# Side-chain replacements in a minibinder against an actinomycete methyltransferase

The target is a methyltransferase from Actinomycetes.

Target sequence: MRRYVFVRHDDVIRERHPSATEDVHFAQAVVSAVLDDLTQPGDRVLDPFAGFGTTLCVAERNDRVATGVELMPERCSVIRETAPNSVVVQGDSRRLLDLVDGPFDLVLTSPPYMTATNHPQDPFEAYEQLGATYDRYLDELTDVVRQAASLLRPTGHVVLNVANIAAEDHFTPLAWDVARAVSRVATLRQDVVVCSDHPLADLAGDYLLVFTPR

Starting binder: SSMQEFMEIIMKFQRKLRELMRNGGSREEIRKLMLEQYKDFQEFLKENKEVALEYQYLMQDFMMKMYMAYYER

Predicted complex (target, then binder):
Amino acid sequence: MRRYVFVRHDDVIRERHPSATEDVHFAQAVVSAVLDDLTQPGDRVLDPFAGFGTTLCVAERNDRVATGVELMPERCSVIRETAPNSVVVQGDSRRLLDLVDGPFDLVLTSPPYMTATNHPQDPFEAYEQLGATYDRYLDELTDVVRQAASLLRPTGHVVLNVANIAAEDHFTPLAWDVARAVSRVATLRQDVVVCSDHPLADLAGDYLLVFTPR
Amino acid sequence: SSMQEFMEIIMKFQRKLRELMRNGGSREEIRKLMLEQYKDFQEFLKENKEVALEYQYLMQDFMMKMYMAYYER
């Protein structure tokens, strides 16, 4: 796969769903680059954390066959409007193998971020409210990826778009910790840097983590 | 030069990380070091705006590889 993907900041702003509360956006240009480099038209693509459906919408537009899992029913409704030929399953991807059947050629997702304030309806946010730790988030995400990787063809890939989180007095190396944790269940082949025309905003680190099945 | 300045920032970080690993650095100490490094890179890019995209790639790739190497040891 290419070594970096360039994203225009204005495209990120335009693409973002009005109901999105996250500071980090899963850009359409990122999805397009992954599809172009790692798949062919007609290939099957899974997004276990579909969100507002960026993966599904871009995949469908580019003649890939997309399946998504999304916990929130209102987000599932948005996906059915914007990616009407794709399959969306409402459910909790911690039970991914109960929700979807393989094989897939690609798993591509931007997993939900653990923050105290940004994802009240996110399946991982409940762990923070109950004193849930960062390590539990990493373990649960890793297990979702383990399930997703088991649904891949041997030549398939798992690609995670994850960024580090920076604030004035705190740095969370989320992308790097996800890379380490998921490496327990898949083989990390490449880290791809996501760059933008706002380089100071991207200094925390935004990555595509490219894995193959064990 | 901007490359010389960049290399000095990288070497300073490598020395600090190695010293922290020697002393059994906690996850919080590692995160504090990463915050310092992030701020050093912000300052560097503000001073070197014309080449910021190339250095953004190098910085992010380097930081990833150094962090992963820490956990391999």
């Amino acid at each position: 796969m290419r070594r970096y993907v360039f994203v225009r900041h204005d495209d990120v702003i335009r693409e973002r769903h009005p109901s999105a509360t996250e500071d980090v956006h899963f850009a359409q240009a990122v999805v397009s680059a992954v599809l172009d480099d790692l798949t062919q038209p007609g290939d099957r693509v899974l997004d276990p954390f579909a969100g507002f459906g960026t993966t599904l919408c871009v995949a469908e537009r580019n003649d890939r066959v997309a399946t998504g899992v999304e916990l929130m029913p209102e987000r599932c409704s948005v996906i059915r409007e914007t990616a009407p030929n794709s399959v969306v399953v409402q459910g909790d991807s911690r039970r991914l193998l109960d929700l979807v059947d393989g094989p897939f050629d690609l798993v591509l997702t931007s997993p939900p971020y653990m923050t105290a304030t940004n994802h009240p309806q996110d399946p991982f946010e409940a762990y923070e409210q109950l004193g849930a730790t960062y390590d539990r988030y990493l373990d649960e995400l890793t297990d979702v990826v383990r399930q997703a990787a088991s649904l891949l063809r041997p030549t398939g890939h798992v690609v995670l778009n994850v960024a580090n989180i920076a604030a004035e007095d705190h740095f969370t190396p989320l992308a790097w910790d996800v890379a380490r944790a998921v490496s327990r269940v898949a083989t990390l082949r490449q880290d791809v840097v996501v760059c933008s025309d706002h380089p100071l905003a991207d200094l925390a680190g935004d990555y595509l983590l490219v894995f193959t099945p064990r | 030069s901007s490359m010389q300045e960049f290399m000095e920032i990288i070497m300073k970080f490598q020395r600090k990380l190695r010293e922290l690993m020697r002393n059994g650095g906690s996850r919080e100490e590692i995160r504090k070091l990463m915050l310092e490094q992030y701020k050093d890179f912000q300052e560097f890019l503000k001073e070197n705006k014309e080449v910021a995209l190339e250095y953004q790639y190098l910085m992010q790739d380097f930081m990833m590889k150094m962090y992963m190497a820490y956990y391999e040891r």

All structures and outcomes here are computed predictions, and none has been checked by experiment.

## Binder helix 2 and the target's loops

Round 1 makes the replacement R31N, which gives a predicted gain and becomes the running best. Arg31, in binder helix 2, rests against target Pro173 without a salt bridge, and the shorter, neutral asparagine keeps that contact. Elsewhere, binder Gln56 gains a hydrogen bond to the backbone of target Ser196 and binder Tyr57 reaches target Arg3, while binder Gln60 loses its bond to the backbone of target Asp202. The local contacts do not explain the gain.

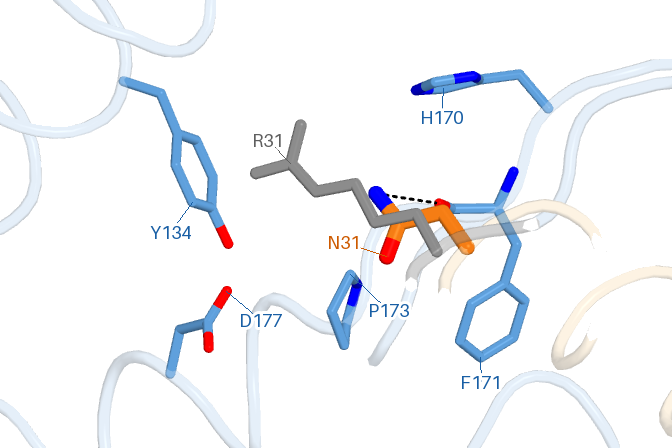
R31N near target Phe171, Pro173 and Asp177, with the old side chain in gray, the new one in orange and target residues in blue. The close-ups each come from a single predicted structure, whose polar contacts are dashed; some don't hold up in repeat predictions, and the text doesn't count them.

In round 2, K39E leaves predicted affinity about level and is not kept. Binder Lys39 donates a hydrogen bond to the backbone of target Glu168, whereas glutamate only grazes that residue. Since even a charge reversal is tolerated, this bond probably contributes little.

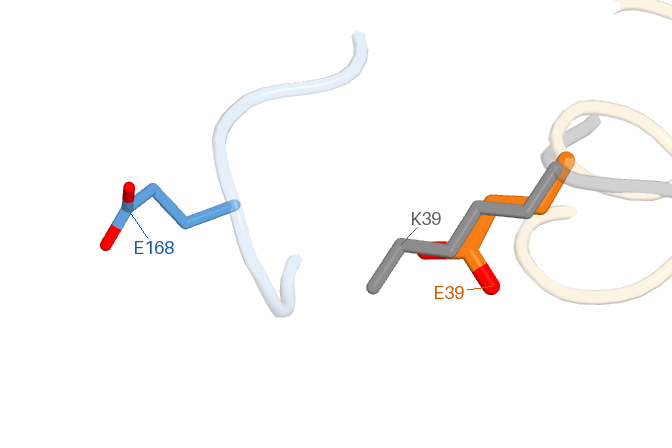
K39E beside target Glu168.

## The target's strands and Trp176

Round 3 combines Q60A/D61K in binder helix 3. The pair outperforms the running best in silico, and both replacements are carried forward. Binder Asp61 sits close to the like charge of target Asp191. Lysine turns that into a salt bridge, bonds to the backbone of the same residue and lies against target Val193.

At binder position 60, alanine gives up glutamine's contacts with target Gly205 and Asp206, but still touches Val193 and Tyr207 and keeps the backbone hydrogen bond to Tyr207. Exchanging repulsion for attraction is a plausible source of the gain, although neither replacement is tested alone.

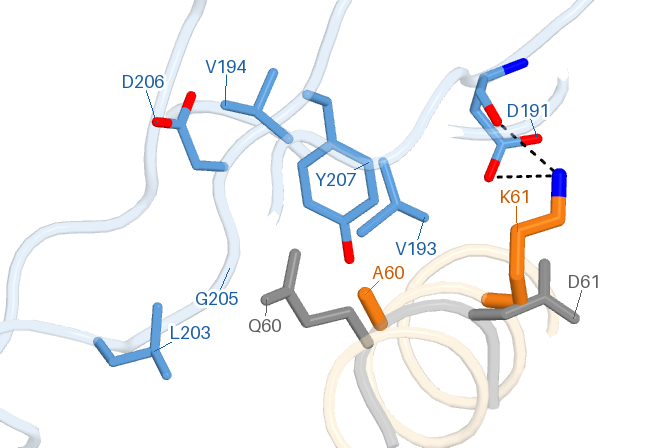
Q60A/D61K among target Asp191, Val193, Gly205 and Tyr207.

With M34F/Q56E in round 4, predicted affinity holds steady, and the running best stays. Phenylalanine at binder position 34 meets the same target rings as methionine, Phe171 and Trp176, so its bulk finds no new partner. In binder helix 3, Glu56 loses glutamine's hydrogen bond to the target Ser196 backbone and most of its contact with Cys195. Either both changes matter little or they offset each other.

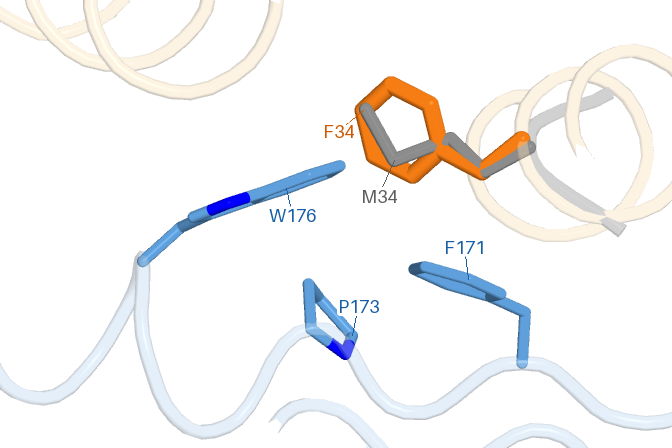
M34F against target Phe171, Pro173 and Trp176.

## The binder's N terminus and the rim near target Leu200

Round 5 tries S2A, which makes no appreciable difference in silico and is dropped. Neither serine nor alanine at this position in binder helix 1 has a lasting contact with the target.

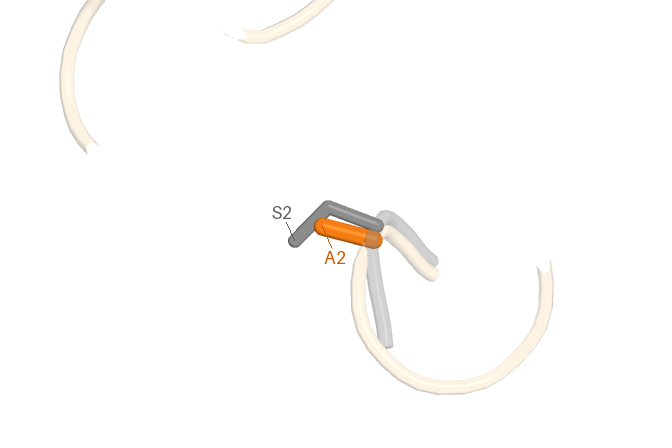
S2A, with no target residue close enough to be drawn.

Q42M, in round 6, brings neither a predicted gain nor a loss and is also set aside. Gln42 in binder helix 2 leans on target Leu200, while methionine only brushes Pro199. The more hydrophobic side chain apparently finds nowhere to bury itself on this loop.

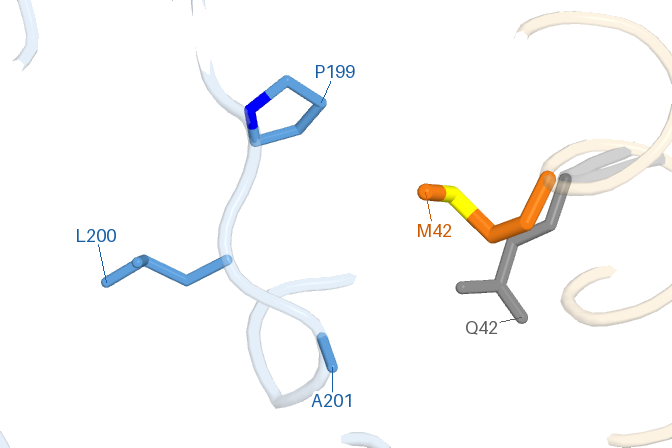
Q42M near target Pro199, Leu200 and Ala201.

## Around target Pro173 and Asp177

In round 7, Y67F performs on a par with the running best in silico and is not adopted. Removing the hydroxyl from Tyr67 in binder helix 3 costs a hydrogen bond to target Asp177, but the ring still covers Pro173, Trp176 and Asp177. The salt bridge from binder Arg27 to target Asp135 also disappears. Neither polar link seems essential while the ring remains.

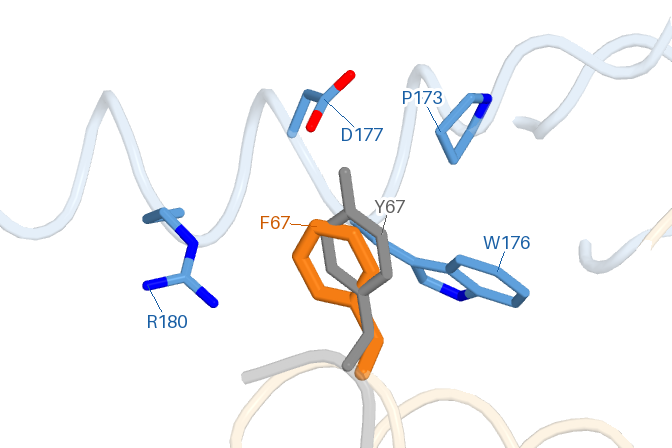
Y67F beside target Pro173, Trp176, Asp177 and Arg180.

Round 8 tests N31Y, and predicted affinity is essentially unchanged, so asparagine stays. In the current running best, binder Asn31 hydrogen-bonds to target Glu128. Tyrosine instead touches target Pro173 and bonds to Asp177, in what appears to be an even trade.

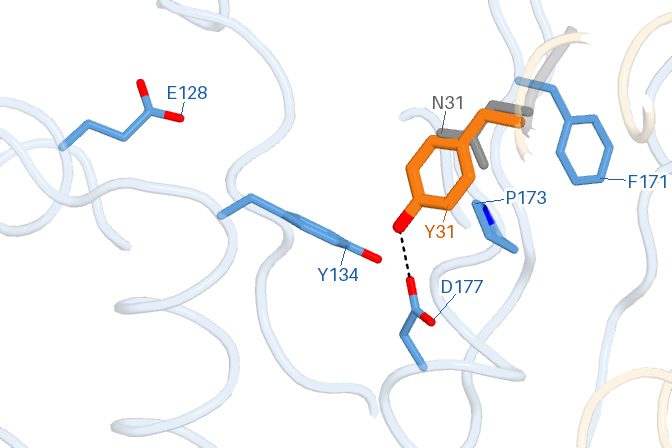
N31Y among target Glu128, Pro173 and Asp177.

## The Glu168 loop and the surface near target Val193

Round 9 pairs K39E/A60V, producing a large predicted loss, and the pair is discarded. Binder Glu39 again forfeits the bond to target Glu168. Binder Val60 keeps the backbone hydrogen bond to target Tyr207 and the contact with Val193, but now meets Gly205 instead of lying against Tyr207. Binder Gln56 loses its bond to target Ser196, and binder Met64 trades target Ala179 for Leu209.

Because K39E alone is neutral in round 2, valine is the likelier cause. Size alone is a poor explanation, since the longer glutamine is accommodated here. Valine's branch next to the backbone may instead disturb how the helix sits.

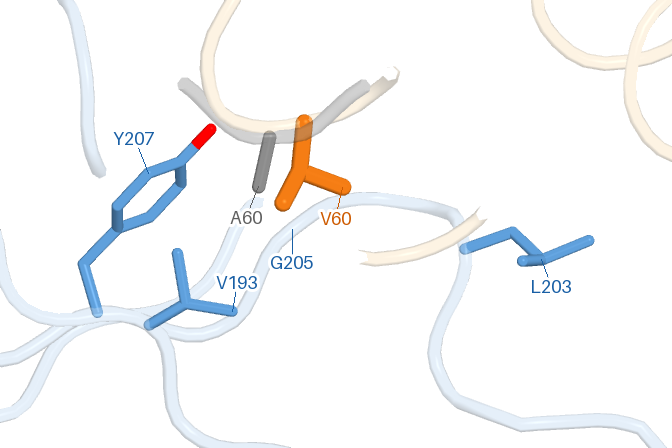
A60V facing target Val193, Gly205 and Tyr207.

For K39E/Q56R in round 10, the computed result is a tie, and neither replacement is retained. Binder Glu39 once more has only a glancing contact with target Glu168. Binder Arg56 preserves the hydrogen bond to the target Ser196 backbone and exchanges Cys195 for Leu203, so it seems an adequate stand-in for glutamine.

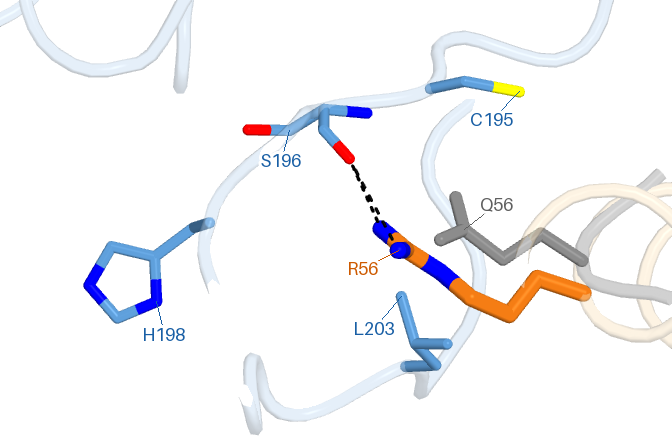
Q56R near target Cys195, Ser196 and Leu203.

## The Phe171 backbone and the Arg180 helix

N31S leaves predicted affinity much as it is in round 11 and is not carried forward. Binder Ser31 bonds to the backbone of target Phe171, replacing asparagine's bond to Glu128. Asparagine, tyrosine and serine thus fare alike with different partners, which suggests that shedding arginine matters more than any particular hydrogen bond.

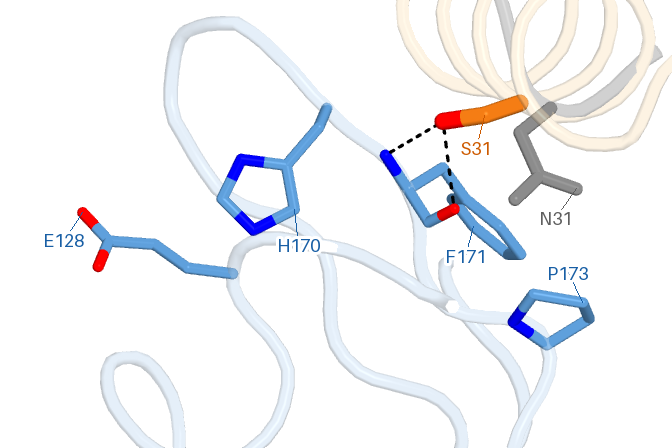
N31S near target Glu128, His170 and Phe171.

Round 12 introduces Y71R, with no clear change in silico, and tyrosine stays. Tyr71, near the end of binder helix 3, lies against target Arg180, whereas arginine makes no stable contact. This peripheral interaction appears dispensable.

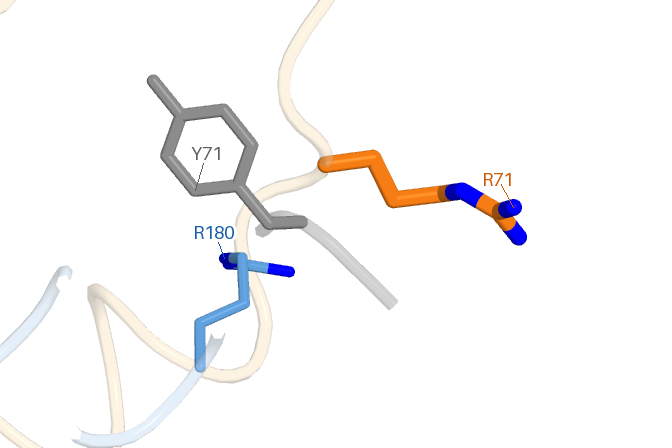
Y71R next to target Arg180.

In round 13, K61A/M68I underperforms the running best by a wide margin in silico and is rejected. Binder Ala61 cannot form lysine's salt bridge or hydrogen bond with target Asp191, and scarcely reaches Val193. Binder Ile68 retains methionine's contact with target Arg180 but loses Ala179. Binder Arg27 also leaves target Asp135 and ends up near the like charge of Arg180. A key role for Lys61 would agree with round 3, but the two replacements cannot be separated.

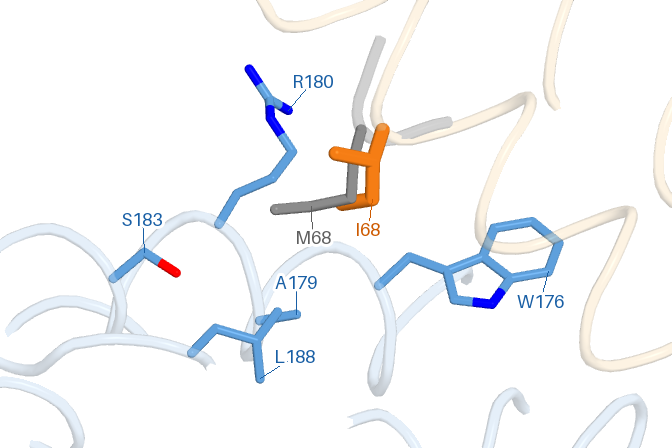
M68I near target Trp176, Ala179 and Arg180.

## The Cys195 surface and the Phe171–Trp176 patch

Round 14 brings Q56Y/Y67F, which roughly matches the running best in silico and is not kept. Binder Tyr56 spreads over target Val193, Cys195, Leu203 and Gly205, and bonds to the backbone of Asp206 in place of Ser196. Binder Phe67 loses the hydrogen bond to target Asp177 and the contact with Pro173. Since Y67F alone is neutral, the wider footprint at position 56 seems to add little.

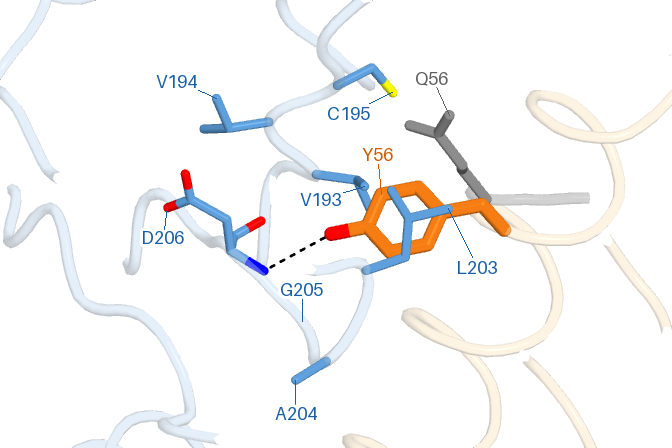
Q56Y among target Val193, Cys195, Leu203, Gly205 and Asp206.

Predicted affinity rises with M34L in round 15, and this design becomes the running best. Binder Leu34 keeps methionine's contacts with target Phe171 and Trp176 and adds Pro173, which phenylalanine does not engage in round 4. Leucine's compact, branched shape probably fits this hydrophobic patch more closely.

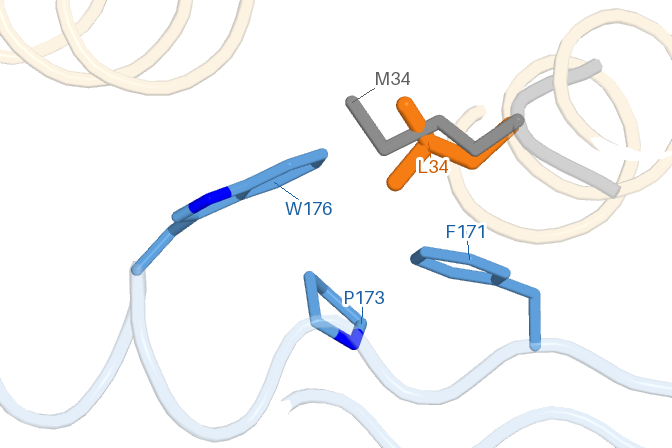
M34L against target Phe171, Pro173 and Trp176.

## The complete interface

The best design overall carries R31N/M34L/Q60A/D61K. It far outperforms the starting binder in silico, and its interface is predicted with confidence.

Final binder: SSMQEFMEIIMKFQRKLRELMRNGGSREEINKLLLEQYKDFQEFLKENKEVALEYQYLMAKFMMKMYMAYYER

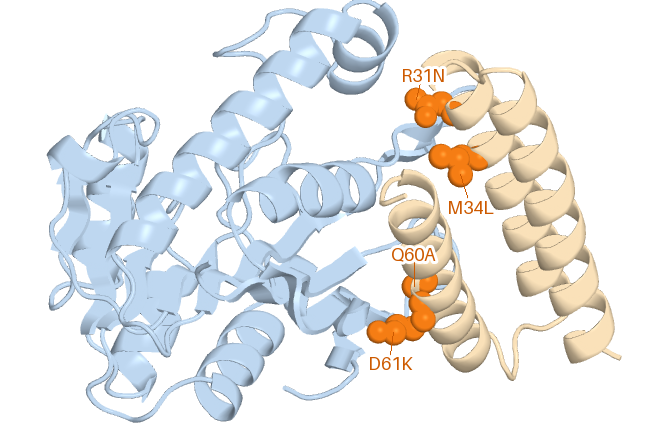
The final complex, with the target in pale blue, the binder in pale orange and side chains that differ from the start as orange spheres.

The predictions favor hydrophobic coverage of target Phe171, Pro173 and Trp176, with leucine the best residue tried at binder position 34. Binder Leu35, Tyr38, Met63 and Met64 surround this patch but are never varied, and either tyrosine or phenylalanine serves at position 67. Along the target's strands, the favored binder pair is Ala60 against Val193 and Tyr207, with Lys61 meeting the negative charge of Asp191. Binder position 31 does better with an uncharged, hydrogen-bonding side chain than with arginine, while positions 2, 39, 42, 56 and 71 tolerate the changes tried.

The predictions argue against valine at binder position 60, an acid at 61, and trading Lys61 and Met68 for alanine and isoleucine, although each of these warnings rests on paired replacements.